Side-chain edits in a nanobody designed against MraZ

The target was the transcriptional regulator MraZ from Bacteroidota: MNYLIGTYECKIDVKGRVLIPSSLKKQMSSVLSKGFVLKRAVFQNCLELYPINEWEELIKRVNSLNRFKKKNNDFIRRFTAGVKFIEVDNNNRILIPKDLIEFSHIKRDIVFSSSVNIIEIWDKDKYENAIVDSREDFAKLAEEVMGDDNE

The starting nanobody, numbered sequentially rather than by an antibody scheme: EVQLVESGGGVVQPGGSLRLSCAASGFHLSIFPMYWYRQAAGIERELIASILILGGIYYVDSVKGRFTISRDNSENTMYLQMNSLRAEDTGLYYCARALDLSDEMLRPGPSEIDYWGQGTLVTVSS

Computed backbone of the complex, before any changes:
């Protein structure tokens, strides 16, 4: 349940609607009717799509931040900017609001990329550029995050 | 299904108090910004109070210091405590949910609301 798998290409229509890939719909079937949260990614110009239960866990952690610190307030303001609750329509599509389309630079071709327990939504060209790394840079990153827990 | 059900309205004398409740079902109230609106006869609905998901609270000047918005996440219920009521507080009170979850949406317009309750009537008269 916590792990989503796959990378899927889709298209957005002129109104901002995108059909959810059928494989992801199957993987998320238990939570699909409860809705999602769509937000800007912190480190990339892509969007993050959270099943509502994953959002609830995340917002609990954000809510624990000391609001009397300016940097935490600045983070919260950026973190929540343009955050929307969205539901899947009767045709298995989601609507991406215009401000999020502008942030992510989505044109027509979209990638849904699974990222552990959430989905990233990318403009296809931006996605392909983001995953182009030198082999050594990626290996270095993998060692840094996987360290001594490689078993 | 999403539902918002207001209660607690009634007739009260000036200077009196009422506590309105908004029971939510079909969603967790704690993860949506929630709002109280009021509609007096012949007037458009007006925002009176807001509570955001991370604790931001806003009141319009006419109720500030007299009204208190709160929520009880365990009961999935939002409240409006109304003290020192005045005749101009008479109207139909609505709770409302917005889809914009930002910590900055203190004063949404009615078009930014995706669900309204049916309203509860408050009458302040002698």
């Amino acid at each position: 349940m916590n792990y989503l798998i796959g990378t899927y290409e889709c298209k957005i229509d002129v109104k901002g609607r995108v059909l959810i890939p059928s494989s992801l719909k199957k993987q998320m079937s238990s939570v699909l009717s409860k809705g999602f949260v769509l937000k800007r990614a912190v480190f990339q110009n892509c969007l993050e799509l959270y099943p509502i239960n994953e959002w609830e866990e995340l917002i609990k952690r954000v809510n624990s931040l000391n609001r009397f610190k300016k940097k935490n307030n600045d983070f919260i303001r950026r973190f929540t900017a343009g955050v929307k609750f969205i539901e899947v329509d009767n045709n298995n599509r989601i609507l991406i609001p215009k401000d999020l389309i502008e942030f992510s630079h989505i044109k027509r071709d979209i990638v849904f990329s699974s990222s552990v327990n959430i989905i990233e939504i990318w403009d296809k060209d931006k996605y392909e550029n983001a995953i182009v790394d030198s082999r050594e840079d990626f290996a270095k990153l993998a060692e840094e995050v996987m360290g001594d827990d490689n078993e | 299904e999403v539902q918002l059900v207001e209660s607690g309205g009634g007739v009260v004398q000036p200077g009196g108090s009422l506590r309105l409740s908004c029971a939510a079902s079909g969603f967790h109230l704690s993860i949506f910004p929630m709002y109280w609106y009021r509609q007096a006869a012949g007037i458009e609905r007006e925002l009176i109070a807001s509570i955001l998901i991370l604790g931001g609270i806003y009141y319009v000047d006419s109720v500030k210091g007299r009204f208190t918005i709160s929520r009880d996440n365990s009961e999935n219920t939002m409240y409006l405590q109304m003290n020192s009521l005045r005749a101009e507080d008479t109207g139909l009170y609505y709770c409302a949910r917005a889809l914009d979850l930002s910590d900055e949406m203190l004063r949404p317009g009615p078009s930014e609301i995706d669900y309204w309750g049916q309203g509860t009537l408050v009458t302040v008269s002698s």

All structures and binding outcomes here were computed, and none was measured in an assay.

Trial 1 made L99N and D103E in CDR3. The starting design had no reliable pose, so the old residues had no assignable contacts. With these edits included, the binder was predicted to outbind the start, and it became the incumbent. Asn99 lay against target Phe85 and formed a backbone-to-backbone hydrogen bond with it, while Glu103 met target Thr80 through packing and a backbone hydrogen bond. The pair probably helped CDR3 settle along the target's strand, though neither edit could be credited alone.

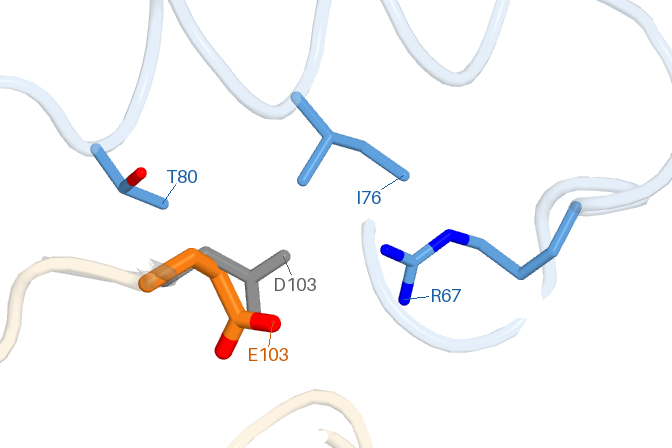
D103E beside target Arg67, Ile76 and Thr80, with the old side chain gray, the new one orange and target residues blue. Only one of the repeated predictions is pictured each time, with dashes for its possible hydrogen bonds; the description keeps to bonds found in a majority of the models.

Trial 2 combined I31V and E103R. Ile31 in CDR1 had rested on the target helix at Ile52, Trp55 and Glu56, and Glu103 on target Thr80. With both edits in place, predicted binding fell steeply. No dependable pose remained. Valine offers less hydrophobic reach, and arginine reversed a charge near target Arg67, so either could have been responsible.

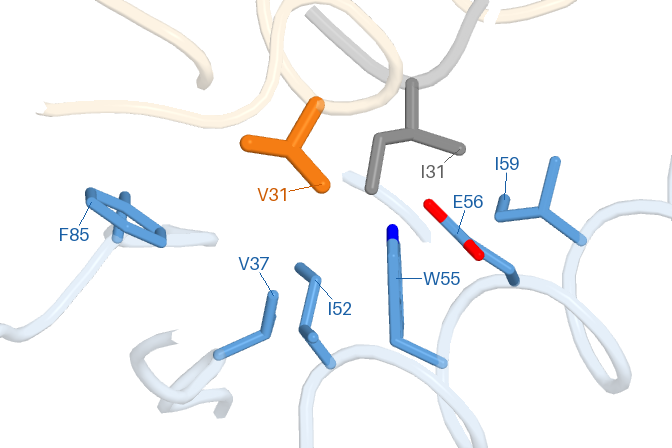
I31V among target Ile52, Trp55, Glu56 and their neighbors.

Trial 3 put L101Q and S102Q into CDR3. Leu101 had nestled among target Val37, Val83, Lys84 and Phe85, pairing its backbone with that of Val83. Ser102 had only grazed target Thr80, Gly82 and Val83. Summed up briefly, the prediction was much worse. The binder could not be placed with confidence, plausibly because a polar amide at 101 suited that largely greasy patch poorly.

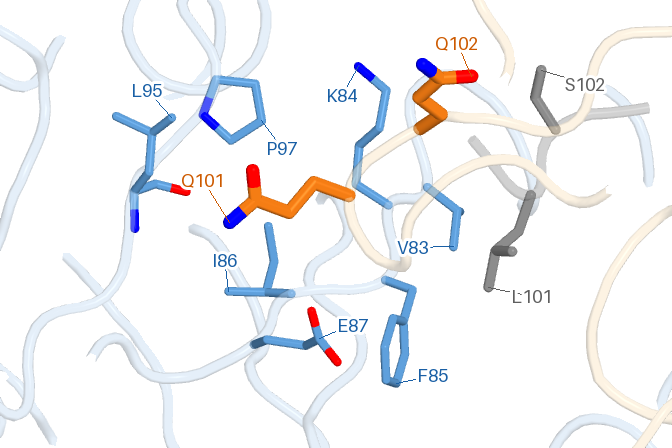
L101Q and S102Q laid onto the earlier design's pose, near target Val83, Lys84 and Phe85.

Trial 4 looked at R97V and L101K, replacing the same leucine and a CDR3 arginine that had brushed target Phe85. The predicted call was sharply reduced binding, again without a settled pose. Burying lysine's charge would be costly, which suggested, alongside the glutamine result, that position 101 needed a hydrophobe. Neither trial isolated it, however.

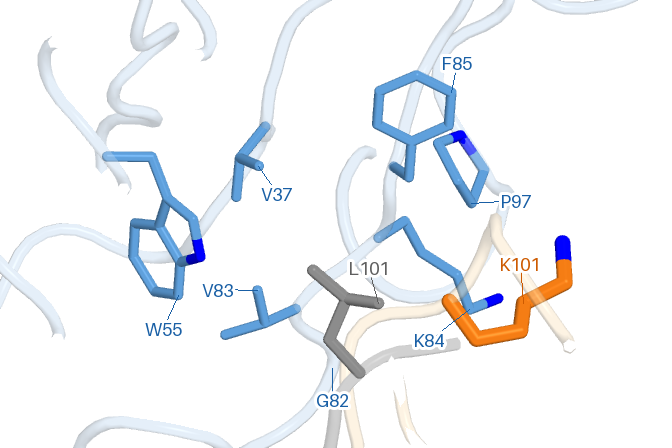
L101K superposed on the earlier design's pose, with target Val37, Val83, Lys84 and Phe85.

Trial 5 paired H28R in CDR1 with D100T in CDR3. His28 had leaned on and hydrogen-bonded to target Glu56, while Asp100 had lightly touched target Val83 and Lys84. The computed verdict was a large loss. There was no trustworthy pose to inspect, but removing an acid beside the target's lysine may have cost a useful attraction.

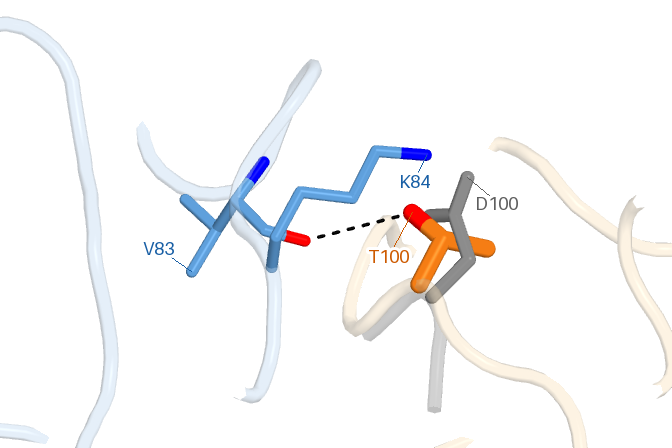
D100T next to target Val83 and Lys84.

Trial 6 tried L54V and S102F. Leu54 in CDR2 had covered target Ile59, Val62 and Asn63 on the helix, with a backbone hydrogen bond to target Arg67. Ser102 had sat loosely by the target loop around Gly82. What the edits did to predicted binding was weaken it greatly. The pose became uncertain. Valine may have fallen short of the helix, or phenylalanine may have crowded the loop.

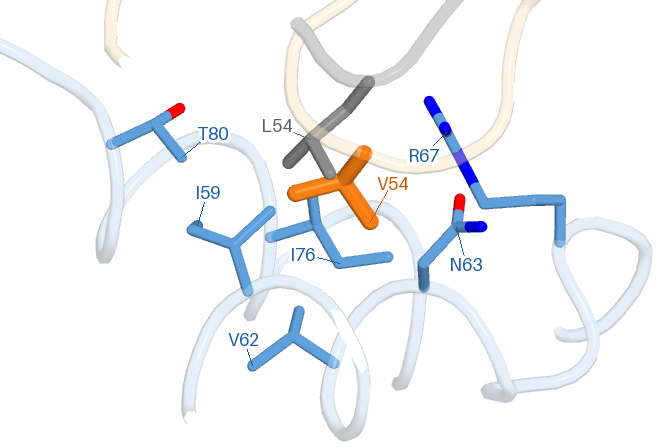
L54V facing target Ile59, Val62, Asn63 and Arg67.

Trial 7 combined H28R and S102G, changing the histidine on target Glu56 and the lightly engaged serine. With this pair included, the binder was expected to outbind the incumbent, and both edits were carried forward. Arg28 formed a salt bridge with target Glu56. Gly102 hardly touched the target, but binder Glu104 now lay on target Ala81 and hydrogen-bonded to the backbone of target Gly82, while binder Glu103 lost its packing on target Thr80. Charge pairing and a more flexible CDR3 could both have helped. The result also made D100T the likelier culprit in trial 5.

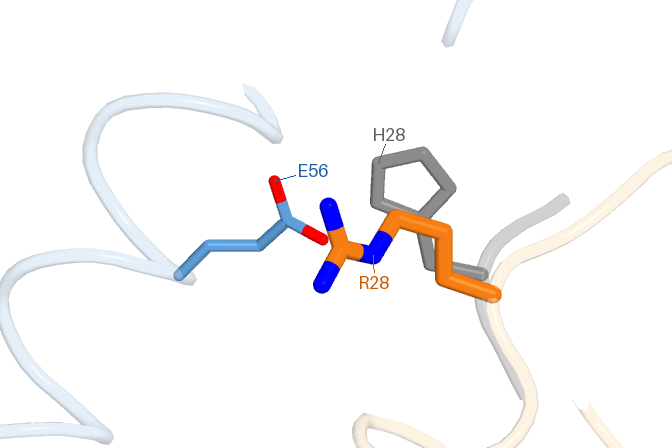
H28R alongside target Glu56.

Trial 8 made R97M and G102H. Arg97 had skimmed target Phe85, and Gly102 target Thr80 and Val83. With these in place, modelled binding fell. Met97 held no steady contact. His102 pressed on target Thr80 and Ala81 and hydrogen-bonded to the backbone of target Arg77. Nearby binder residues gained packing too, but Glu104 lost its hold on target Ala81 and Gly82. Bulk at 102 may have displaced interactions worth more than those it added.

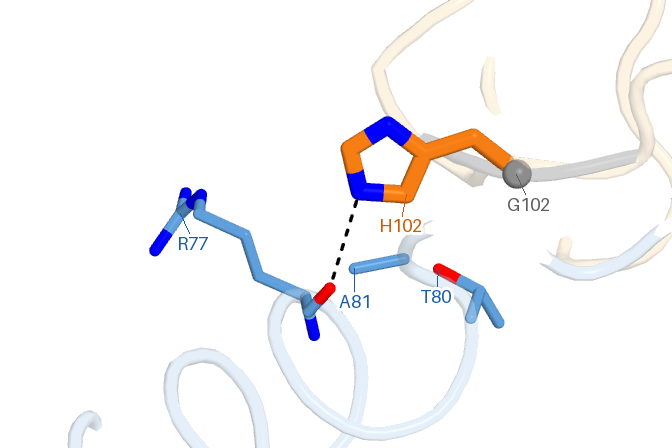
G102H with target Arg77, Thr80 and Ala81.

Trial 9 introduced N99D and E104D, where Asn99 had paired with target Phe85 and Glu104 had reached target Ala81 and Gly82. In a word, the prediction was worse. Asp99 kept the old contacts and added a salt bridge to target Lys84, but Asp104 barely reached target Gly82. Shortening that acid by one carbon probably cost more than the bridge returned.

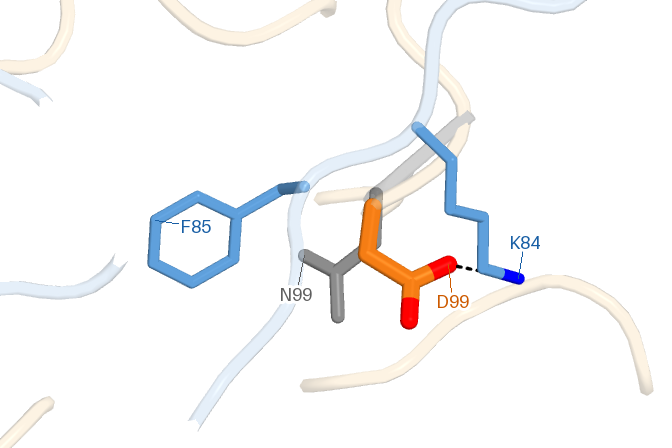
N99D beside target Lys84 and Phe85.

Trial 10 looked at G56I and E104Y. Gly56 in CDR2 had no consistent target contact, whereas Glu104 had held the target loop at Ala81 and Gly82. The predicted call was greatly reduced binding, with no reliable pose. An aromatic ring may have fitted the loop badly, although replacing glycine could also have strained CDR2.

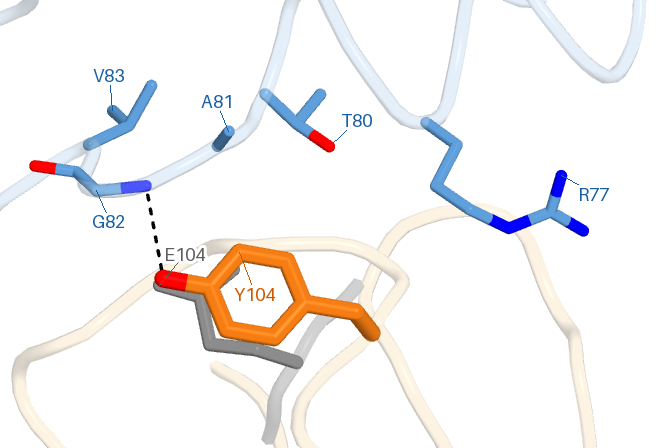
E104Y near target Thr80, Ala81 and Gly82.

Trial 11 paired F32V in CDR1 with I53T in CDR2. Phe32 had rested on target Phe85, and Ile53 on target Ile59. The computed verdict was roughly neutral, and the incumbent stayed. Val32 still met target Phe85, but Thr53 had no stable contact, and binder Leu54, Glu103 and Glu104 each gave up some contact. Binder Ile31 and Arg97 gained packing on target Phe85, and Arg97 formed a salt bridge with target Glu87, perhaps offsetting those losses.

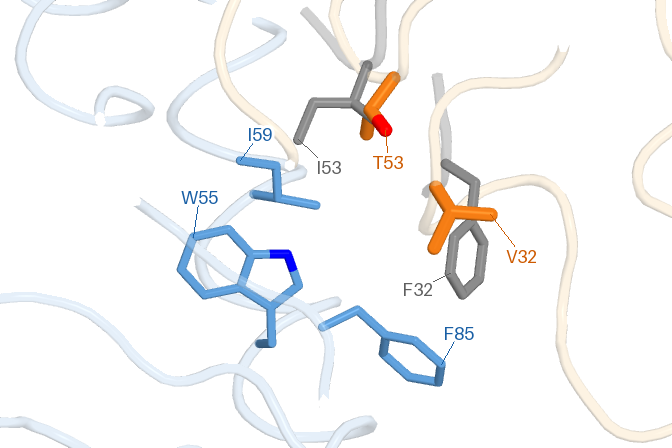
F32V and I53T with target Trp55, Ile59 and Phe85.

Trial 12 tried F32A and E104F, altering the residues that had met target Phe85 and the target's Ala81 loop, respectively. Their predicted effect was to weaken binding severely. No convincing pose emerged. Alanine may have been too small where valine had sufficed, and a phenylalanine side chain could not supply glutamate's hydrogen bond.

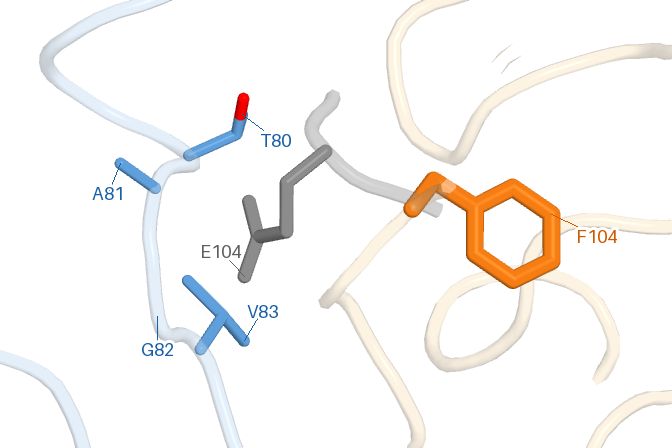
E104F beside target Thr80, Ala81, Gly82 and Val83.

Trial 13 made R28H and L54N. Arg28 had bridged to target Glu56, and Leu54 had lain against target Val62, Asn63 and Ile76, with a backbone hydrogen bond to target Arg67. With these edits included, the binder was predicted to underperform the incumbent by a wide margin. Its placement became unreliable. Since histidine at 28 had supported a pose earlier, a polar residue at 54 on the mostly hydrophobic helical surface seemed the larger problem.

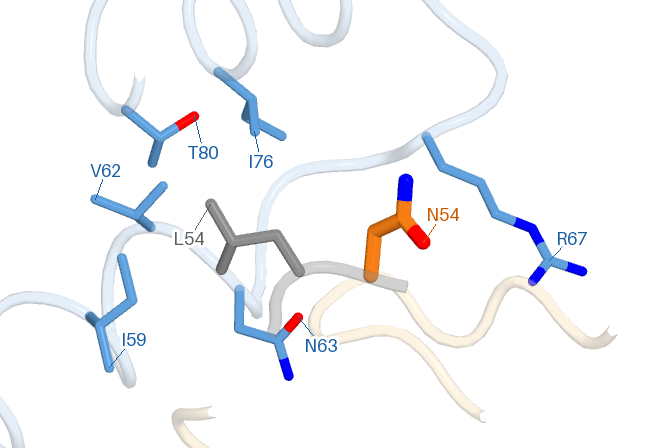
L54N among target Val62, Asn63, Arg67 and Ile76.

Trial 14 combined I31L and A98S. Ile31 had contacted target Ile52 and Glu56, while Ala98 in CDR3 had no lasting target contact. With both in place, predicted binding rose, and this design became the incumbent. Leu31 kept the same partners and Ser98 gained none, so the contacts did not explain the improvement.

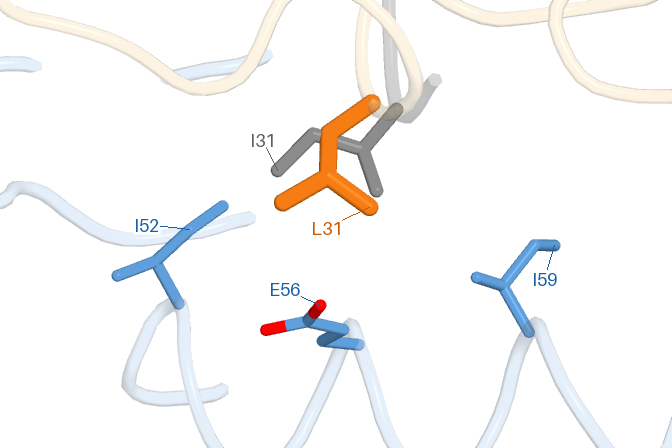
I31L against target Ile52, Glu56 and Ile59.

Trial 15 applied L31I and E104D. Leu31 had sat on target Ile52 and Glu56, and Glu104 on target Ala81 and Gly82. The one-word summary of the prediction was worse. Ile31 retained the helix contacts, but Asp104 made no steady contact. As in trial 9, the shorter acid apparently lacked reach, though the reversion at 31 may have contributed.

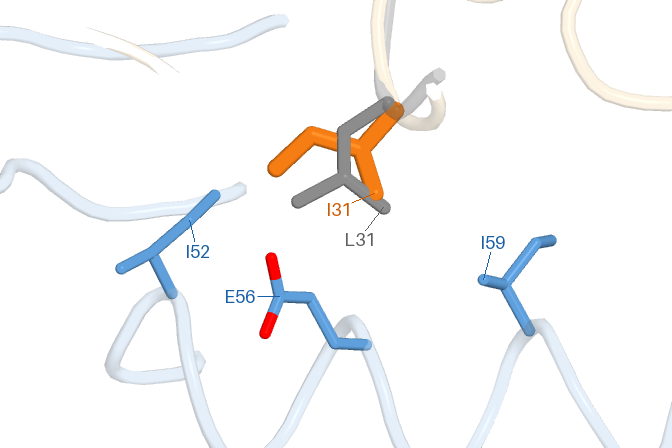
L31I with target Ile52, Glu56 and Ile59.

The best design came from trial 14 and carried H28R, I31L, A98S, L99N, S102G and D103E. It was predicted to bind far better than the start, with moderate confidence in its interface. Its sequence: EVQLVESGGGVVQPGGSLRLSCAASGFRLSLFPMYWYRQAAGIERELIASILILGGIYYVDSVKGRFTISRDNSENTMYLQMNSLRAEDTGLYYCARSNDLGEEMLRPGPSEIDYWGQGTLVTVSS

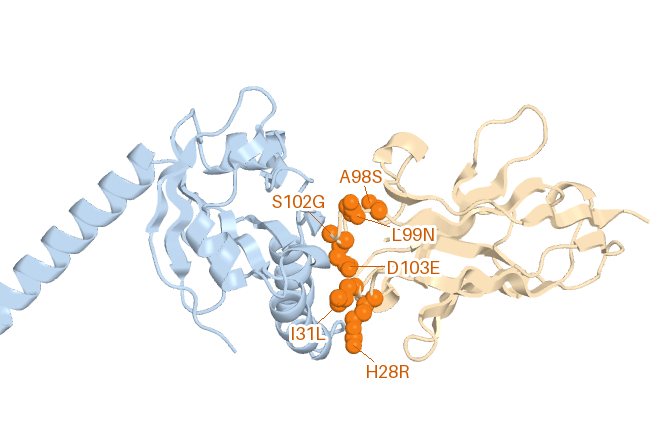
The whole final complex, with the target pale blue, the binder pale orange and side chains that differ from the start as orange spheres.

Against this target, the predictions favored a CDR3 that paired its backbone with target Val83 and Phe85, using Asn99 and a hydrophobic Leu101. They also favored hydrophobes along the target helix, especially binder Leu31 and Leu54. Binder Phe32 and Ile53 added packing but tolerated a joint change to valine and threonine.

Around that core, they favored complementary charges: binder Arg28 with target Glu56, binder Asp100 with target Lys84, and binder Glu103 with target Arg67, plus a hydrogen bond from binder Tyr115 to target Glu87. A small residue at binder position 102 and a full-length glutamate at 104 seemed to suit the target's Ala81 loop. Because edits came in pairs, each preference remained an inference, but the predictions argued against polar residues at 54 or 101, bulk at 102, losing the acids at 100 or 103, and a shorter or aromatic side chain at 104.